Mutating an antibody Fv against a Fic family protein

The target is a Fic family protein from Gammaproteobacteria.

Target sequence: MLKAKFWRRIDQTQLTKKQAKVLNRMLDGDFEQGINSSQYQKVAEVSRPTATRHLAHLVELGCLKSTGAGGRSTRYILNYI

Starting Fv, numbered sequentially along each chain: VH: QVQLKESGPGLVAPSQSLSITCTVSGFSLTSYEVHWVRQPPGKGLEWLGIIYQDGEKSYDSALMSRLSISKDNSKSQVFLKMNSLQSTDTAMYYCASKYYLLSYYTVYWGQGTLVTVSA VL: DVLMTQTPLSLPVSLGDQASISCRSSQIPPYEDDIDFFEWYLQKPGQSPKLLIYKVSNRASGVPDRFSGSGSGTDFTLKISGVEAEDLGVYYCFQQFSDSGTFGGGTQLEIK

Structure prediction before any mutation:
């Protein structure tokens, strides 16, 4: 029910199909320690600049939150409010 | 208010290295990408490279063997290093950040710092 | 190795004229979403560049509606539908492909 509860909170019409695909992979248990931009690129089949913008947008919408405060290995985890 | 400010050496001798610091305020480097751009006097803009929010980076292919970009998120600083300077590296050097929060998009530029490579 | 070719290099106009600036890339982006990183900038003398247009056709905040961008694939156009004195300067297109960015060579908009 976490997956169903997540989608009741999040307006899917604000997402691209690629963003929704990645979120569903994460909701199904992939990337438990967070996803980075390179992993996002692979799953969504996008360039790095697109991946970074998709991730930033998902944080803005409250779908994800950043786990890295600094340094080079920022990861994003599901936001279960 | 968002601000970026470049600080560099001014004059550098050929074959030496260039180090420029971009100090940012009004936003977090964990949320925004930063580009480096230069402009030789009287010429056009030249993209040098980028550092993304997550610390990944990419460089212009012709310059990548001489360039290094890094950042310190806690100090709000982005660093550009370029080795083996020649007179053709004389330019105004800019840092720029792209702001894309709440469906609002803009690009903030520093005022630039002139670097002159002269014997 | 992406090249961005701007034409014309110099565009003399009278105030009130329509101006049109072309930008052509040497390659189609390998990812279709990368067209979203096509931008136009204006640099006035002695100033840093300023964003005019992002995502091919979206005006940045504070940019008058006399500016319009269009294009697809490799061909992009900026139009100004009534040039004012404040529009004078050098215009640059910019495209980011994957991890590589490229500016066009610039177009100087100047009074006849």
């Amino acid at each position: 029910m976490l997956k169903a509860k997540f989608w009741r909170r999040i307006d899917q019409t604000q997402l691209t199909k690629k963003q929704a695909k990645v979120l569903n992979r994460m909701l199904d248990g992939d990337f438990e320690q967070g996803i980075n931009s390179s992993q996002y690129q692979k799953v969504a089949e996008v360039s790095r600049p697109t991946a970074t913008r998709h991730l930033a947008h998902l944080v803005e919408l409250g779908c994800l939150k950043s786990t890295g405060a600094g340094g080079r290995s920022t990861r994003y985890i599901l936001n279960y409010i | 208010q968002v601000q970026l400010k470049e600080s560099g050496p001014g004059l550098v001798a050929p074959s030496q290295s260039l180090s420029i610091t971009c100090t940012v305020s009004g936003f977090s480097l964990t949320s925004y990408e930063v580009h480096w751009v230069r402009q030789p006097p009287g010429k056009g803009l030249e993209w040098l490279g980028i550092i993304y929010q997550d610390g990944e980076k990419s460089y212009d292919s012709a310059l990548m063997s001489r360039l290094s970009i890094s950042k310190d998120n806690s100090k709000s600083q982005v660093f550009l290093k370029m080795n083996s300077l020649q007179s053709t590296d004389t330019a105004m050097y800019y840092c720029a950040s792209k702001y894309y929060l709440l469906s609002y998009y803009t690009v903030y530029w520093g005022q630039g710092t002139l670097v002159t490579v002269s014997a | 190795d992406v090249l961005m070719t701007q034409t014309p290099l110099s565009l003399p106009v009278s105030l009130g004229d329509q101006a049109s600036i072309s930008c052509r890339s040497s390659q189609i982006p390998p990812y279709e979403d990368d067209i979203d990183f096509f931008e136009w900038y204006l640099q006035k003398p002695g100033q840093s560049p300023k964003l005019l247009i992002y995502k091919v056709s979206n005006r940045a905040s504070g940019v008058p509606d006399r500016f319009s961008g269009s294009g697809s694939g490799t061909d992009f156009t900026l139009k100004i539908s009534g040039v004012e004195a404040e529009d004078l300067g050098v215009y640059y297109c910019f495209q980011q492909f994957s991890d590589s960015g490229t500016f066009g060579g610039g177009t100087q908009l100047e009074i006849k």

Every structure and every effect on binding described here comes from computation, not from experiment.

1. When VH Y52I and VH G55Y are introduced into the parent (the best design so far, here the starting Fv), predicted binding declines sharply. In CDR-H2, VH Y52 rests against target R48, P49 and T52, while VH G55 grazes target G71 and R72. The mutant cannot be placed reliably, so its contacts are unknown. Losing the aromatic ring could be responsible, as could crowding the target loop with a tyrosine. Neither mutation is kept.

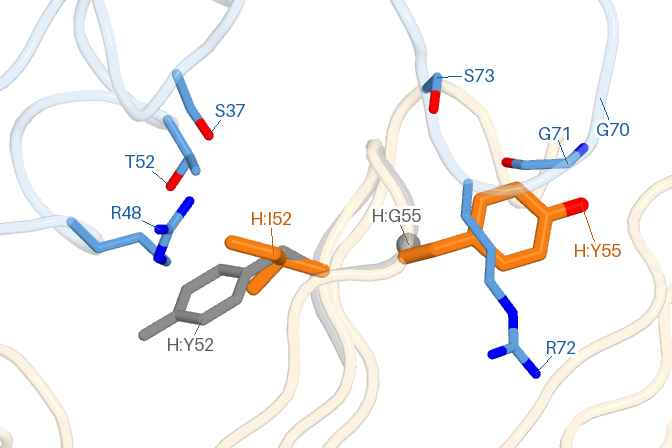
VH Y52I and G55Y laid onto the parent's pose near target R48, T52, G71 and R72, with old side chains in gray, new ones in orange and target residues in blue. Each close-up shows one of several predicted models, with close polar atoms joined by dashes; only those that persist from model to model count as bonds in the text.

2. The design assessed here carries VL D34R and VL D99N, and its predicted binding is much weaker than the parent's. VL D34 in CDR-L1 hydrogen-bonds to target S47 and T50, and VL D99 in CDR-L3 lies against target R48. No dependable model of the new complex emerges. Removing acids and adding an arginine plausibly suits this positively charged patch poorly, though the mutations cannot be judged separately. The parent stays.

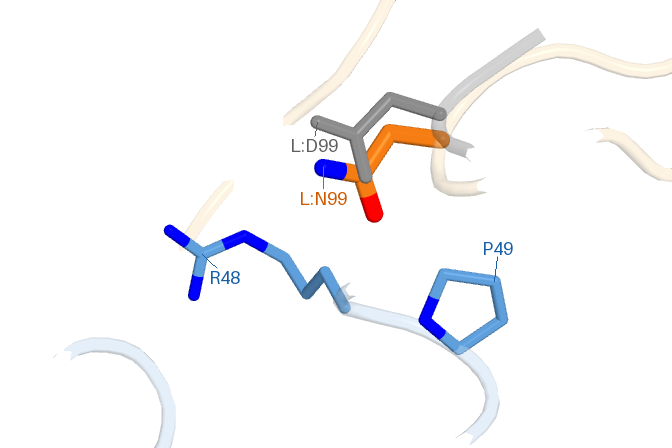
VL D99N laid onto the parent's pose, beside target R48 and P49.

3. Introducing VH G55R and VH S103F decreases the binder's predicted affinity. VH R55 only brushes target G71, where glycine brushed R72 as well. In CDR-H3, VH S103 has no consistent partner, and phenylalanine just reaches target Q14. Meanwhile VH D54 loses its packing against target T74. The larger side chains seem to gain little while disturbing an existing contact, and both are dropped.

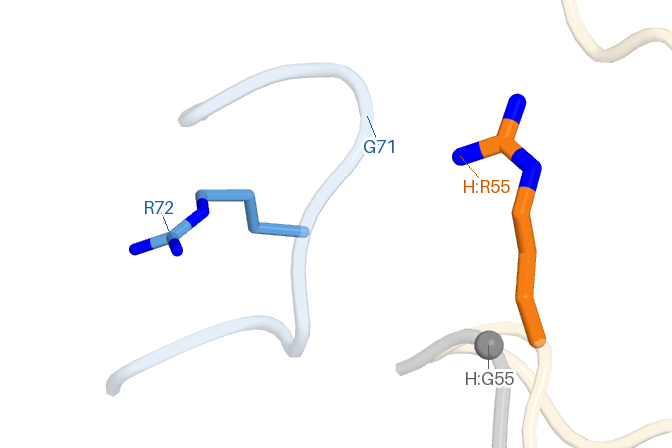
VH G55R with target G71 and R72.

4. Here is what VH Y52H and VL D33T do to this binder: they lower its computed affinity. The first shrinks the ring that covers target R48, P49 and T52. The second removes a CDR-L1 carboxylate that forms a salt bridge with target K18, from a residue that also touches target T50. The mutant's placement is uncertain, and either change could account for the decline. The parent is retained.

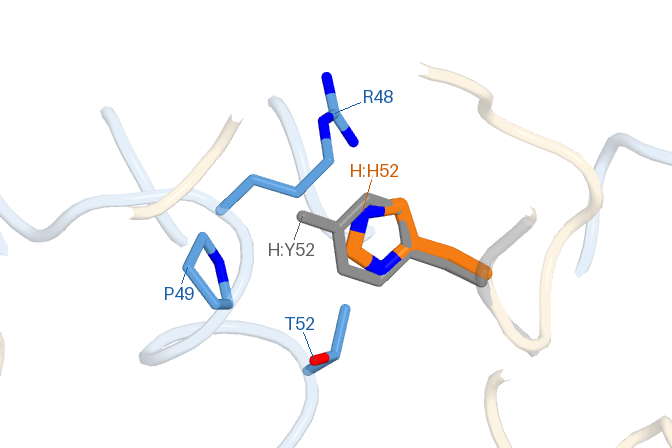
VH Y52H superimposed on the parent's pose, with target R48, P49 and T52.

5. The VL D33L design's predicted affinity falls steeply. Leucine branches much as aspartate does, but it can neither pair with target K18 nor accept a side-chain hydrogen bond near target T50. There is no trustworthy pose to inspect, yet this single mutation suggests that the site needs polarity or charge as well as shape. VL D33 stays.

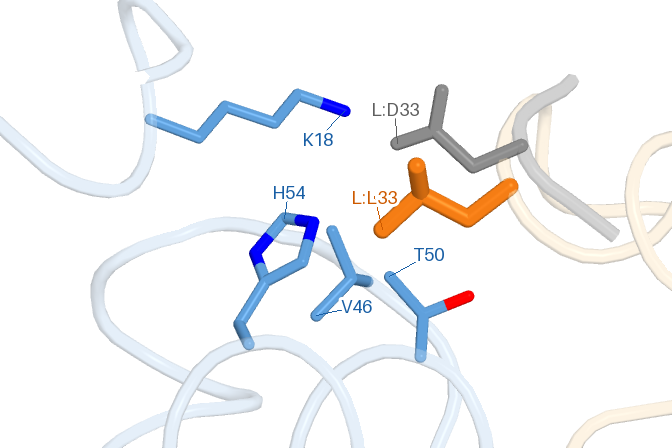
VL D33L laid onto the parent's pose, among target K18, V46, T50 and H54.

6. When VH Y52T is introduced into the parent, modelled binding declines greatly. This time the tyrosine is replaced on its own. The new contacts are unresolved, but a short, beta-branched threonine probably cannot span target R48, P49 and T52 as a flat ring does. Aromatic faces pack well against both proline and arginine, and the tyrosine is kept.

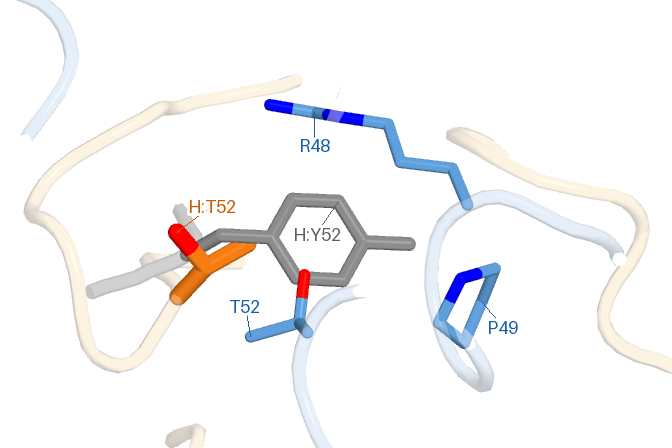
VH Y52T with target R48, P49 and T52.

7. It is VH L102V that is assessed here, and its predicted binding is weaker than the parent's. This CDR-H3 leucine makes no lasting contact with the target, and the valine design has no reliable pose, so contacts do not explain the result. An effect on the shape of the loop is one possibility. Leucine remains.

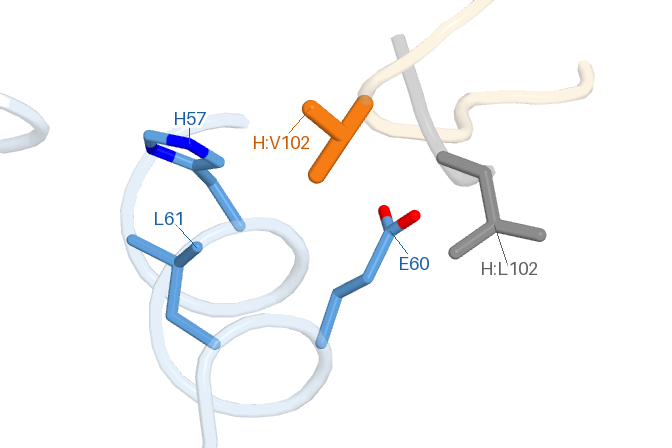
VH L102V with target H57, E60 and L61.

8. Introducing VH E33K into the binder strongly decreases its predicted affinity. In the parent, this CDR-H1 glutamate only skims target T52, and where the lysine would settle is unclear. The next residue along the target helix is R53, so the reversed charge may be repelled. A residue with little direct contact can still matter electrostatically. The mutation is discarded.

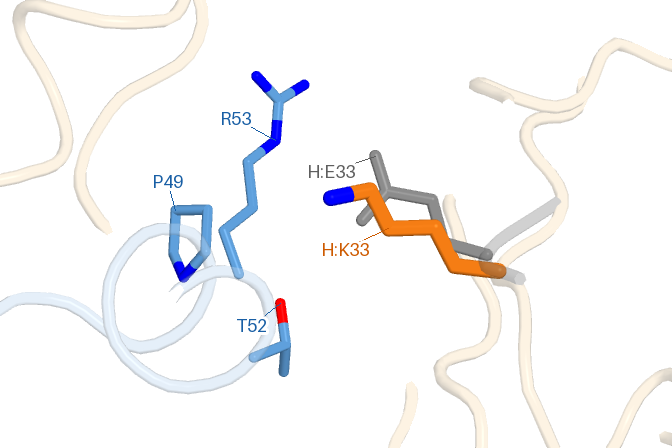
VH E33K superimposed on the parent's pose, near target P49, T52 and R53.

9. Here is what VH Y105G does: it lowers predicted affinity. The CDR-H3 tyrosine lightly touches target R53, and glycine has no steady contact. Elsewhere, salt bridges appear from VH E33 to target R53 and from VH E56 to target R48, and VL D33 settles against target S47. These gains do not explain a decline; perhaps glycine leaves the loop too flexible. The parent is unchanged.

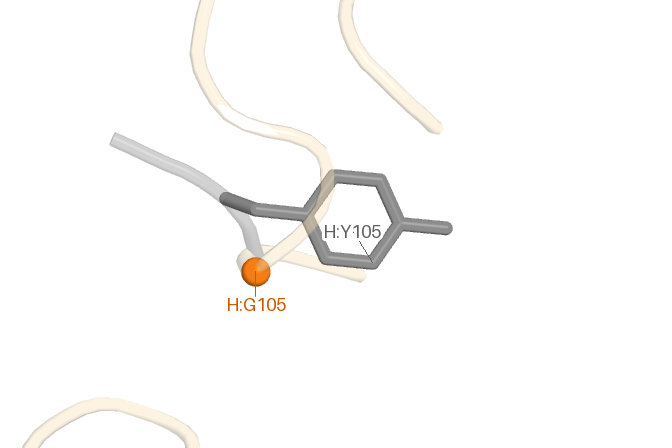
VH Y105G, with the parent laid onto the new pose and no target residue near enough to draw.

10. With VH G55D and VH Y105L, the design's predicted affinity drops a long way. The original residues make only glancing contacts, VH G55 with target G71 and R72 and VH Y105 with target R53, and the mutant cannot be positioned with confidence. Every design that alters either position has lost ground, which may reflect roles in loop shape, although VH G55 has not been mutated alone. Neither change is carried forward.

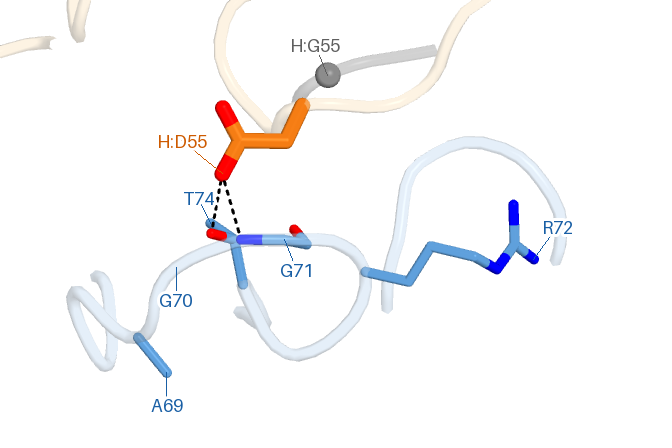
VH G55D with target A69, G70, G71, R72 and T74.

11. When VH Y52R and VH D54N enter the parent together, computed binding declines. VH D54 hydrogen-bonds to target S37 and leans on target T74, and VH Y52 lies against target R48, P49 and T52. The new geometry is uncertain. Arginine in place of the ring would put like charges side by side, a plausible cost, but the asparagine's own effect cannot be read from this pair. The design is set aside.

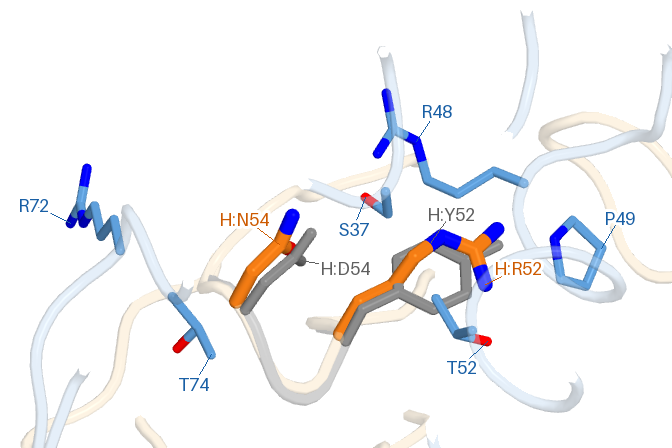
VH Y52R and D54N laid onto the parent's pose, with target S37, R48, P49, T52 and T74.

12. The design assessed here is VL D99E, and its predicted binding is stronger than the parent's. Aspartate merely rests against target R48, whereas glutamate forms a salt bridge with it. The charge is the same, so the likely advantage is reach: an extra methylene brings the carboxylate to the guanidinium group. VL D33 also gains packing against target S47, while VH Y52 loses contact with target P49. This design becomes the parent.

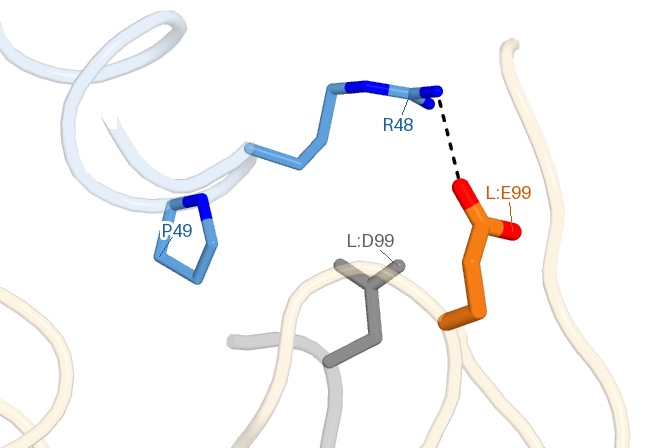
VL D99E with target R48 and P49.

13. Introducing VL Y31S greatly decreases the binder's expected affinity. In the current parent, this CDR-L1 tyrosine lies along target loop residues E45, V46 and S47 and hydrogen-bonds to target Q41. The serine design gives no reliable pose. Serine keeps a hydroxyl but lacks the ring's length and surface, which are probably what the site needs. VL Y31 is retained.

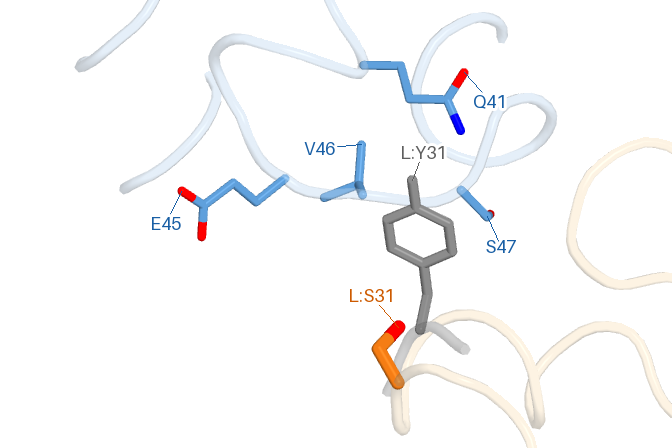
VL Y31S superimposed on the parent's pose, with target Q41, E45, V46 and S47.

14. Here is what VH Q53V and VH D54N do to this binder: they raise its predicted affinity substantially. VH Q53 grazes target T52, T74 and Y76, whereas valine grazes target A56 in the helix. VH D54 hydrogen-bonds to target S37 and the T74 backbone; asparagine instead bonds to target Y76 and, backbone to backbone, to target G71. VH E56 takes over hydrogen bonding to target S37, VH E33 gains a salt bridge with target R53, and VH Y52 regains target P49, although VL Y31 loses its bond to target Q41. CDR-H2 appears to settle into a better fit, and the credit belongs to the pair. Both mutations join VL E99 in the new parent.

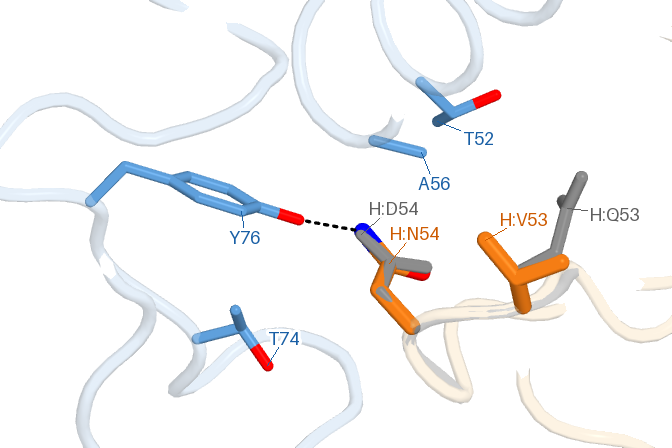
VH Q53V and D54N, with the earlier binder laid onto the new pose, near target T52, A56, T74 and Y76.

15. The VH N54S design's predicted affinity decreases. The hydrogen bonds to target Y76 and the G71 backbone disappear, and serine makes only faint contact with target T74 and Y76. It is probably too short to bond to the tyrosine. The loss of a backbone bond suggests that the asparagine also helps position its own loop. VH N54 stays.

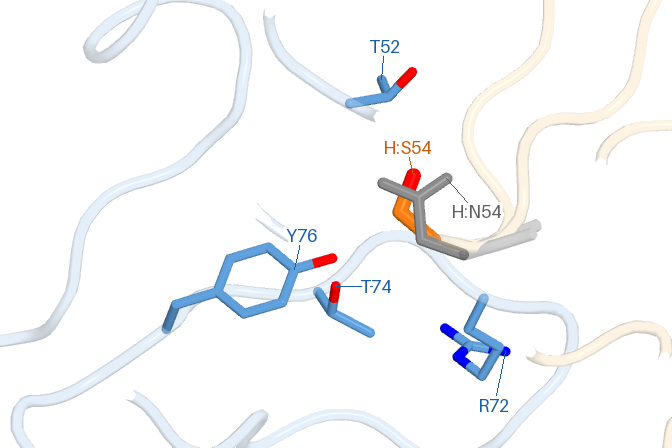
VH N54S with target T52, R72, T74 and Y76.

16. When VH Y100N and VL S98N are introduced into the parent, predicted binding declines severely. VH Y100 in CDR-H3 both packs against and hydrogen-bonds to target R53, and asparagine keeps only the packing. VL N98 preserves the serine's bond to the backbone of target R48 and adds packing there. The visible loss points toward VH Y100N, but neither mutation is tested alone. Both are dropped.

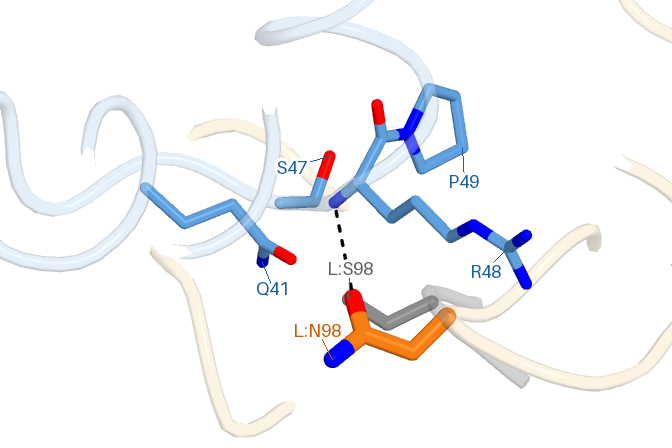
VL S98N with target Q41, S47, R48 and P49.

17. It is the pairing of VL Y31Q with VL Q96R that is assessed here, and its modelled binding is far weaker than the parent's. VL Q31 still touches target V46 and S47 but no longer E45, and VL R96 meets target P49 as glutamine did. Further off, VH E33 loses its salt bridge with target R53, VH Y52 leaves target P49, and VL D33 stops packing against target T50. A missing ring, an added positive charge or both may shift the whole interface. The parent stands.

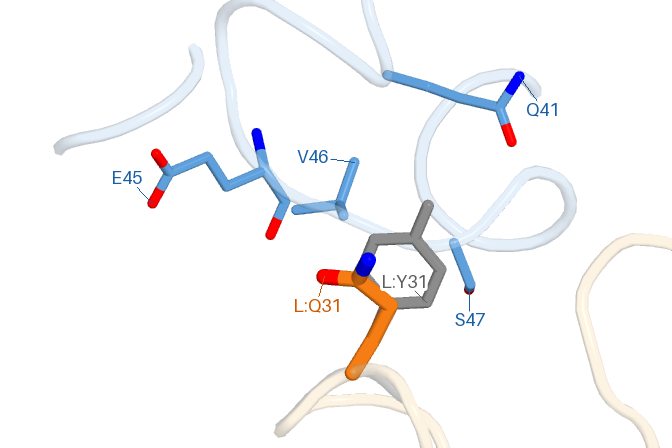
VL Y31Q with target Q41, E45, V46 and S47.

The best design overall is design 14, which carries VH Q53V, VH D54N and VL D99E. It is predicted to bind far better than the starting Fv, and its interface is modelled with confidence.

Final sequence: VH: QVQLKESGPGLVAPSQSLSITCTVSGFSLTSYEVHWVRQPPGKGLEWLGIIYVNGEKSYDSALMSRLSISKDNSKSQVFLKMNSLQSTDTAMYYCASKYYLLSYYTVYWGQGTLVTVSA VL: DVLMTQTPLSLPVSLGDQASISCRSSQIPPYEDDIDFFEWYLQKPGQSPKLLIYKVSNRASGVPDRFSGSGSGTDFTLKISGVEAEDLGVYYCFQQFSESGTFGGGTQLEIK

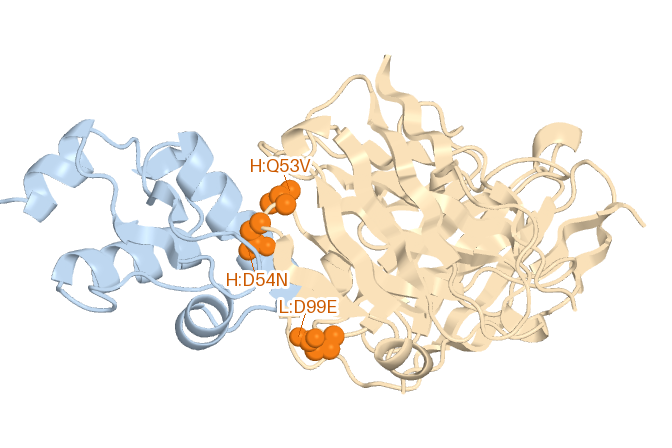
The whole final complex, with the target in pale blue, the binder in pale orange and the side chains that differ from the start as orange spheres.

Against this target, the predictions favor acidic and aromatic side chains around the stretch from target E45 to R53. Glutamates at VL 99 and VH 56 pair with target R48, and VH E33 pairs with target R53. Rings supply much of the packing: VH Y52 on target R48, P49 and T52, VL Y31 along target E45 to S47, VH Y100 on target R53, and the untested VL F37 on target P49, T50 and R53.

They also favor polar side chains of suitable length. In the final model VL D33 hydrogen-bonds to target S47 and T50, VL S98 bonds to the backbone of target R48, and VL Q96 sits against target P49. Glutamate does better than aspartate at VL 99. Alongside VH V53, asparagine does better than serine at VH 54, where it links to target Y76 and G71.

The predictions argue against small replacements for VH Y52 or VL Y31, leucine at VL 33, and new positive charge near the target's arginines, most clearly at VH 33. They also favor leaving VH L102, VH Y105 and, less certainly, VH G55 as they are, even though these residues make little or no contact with the target.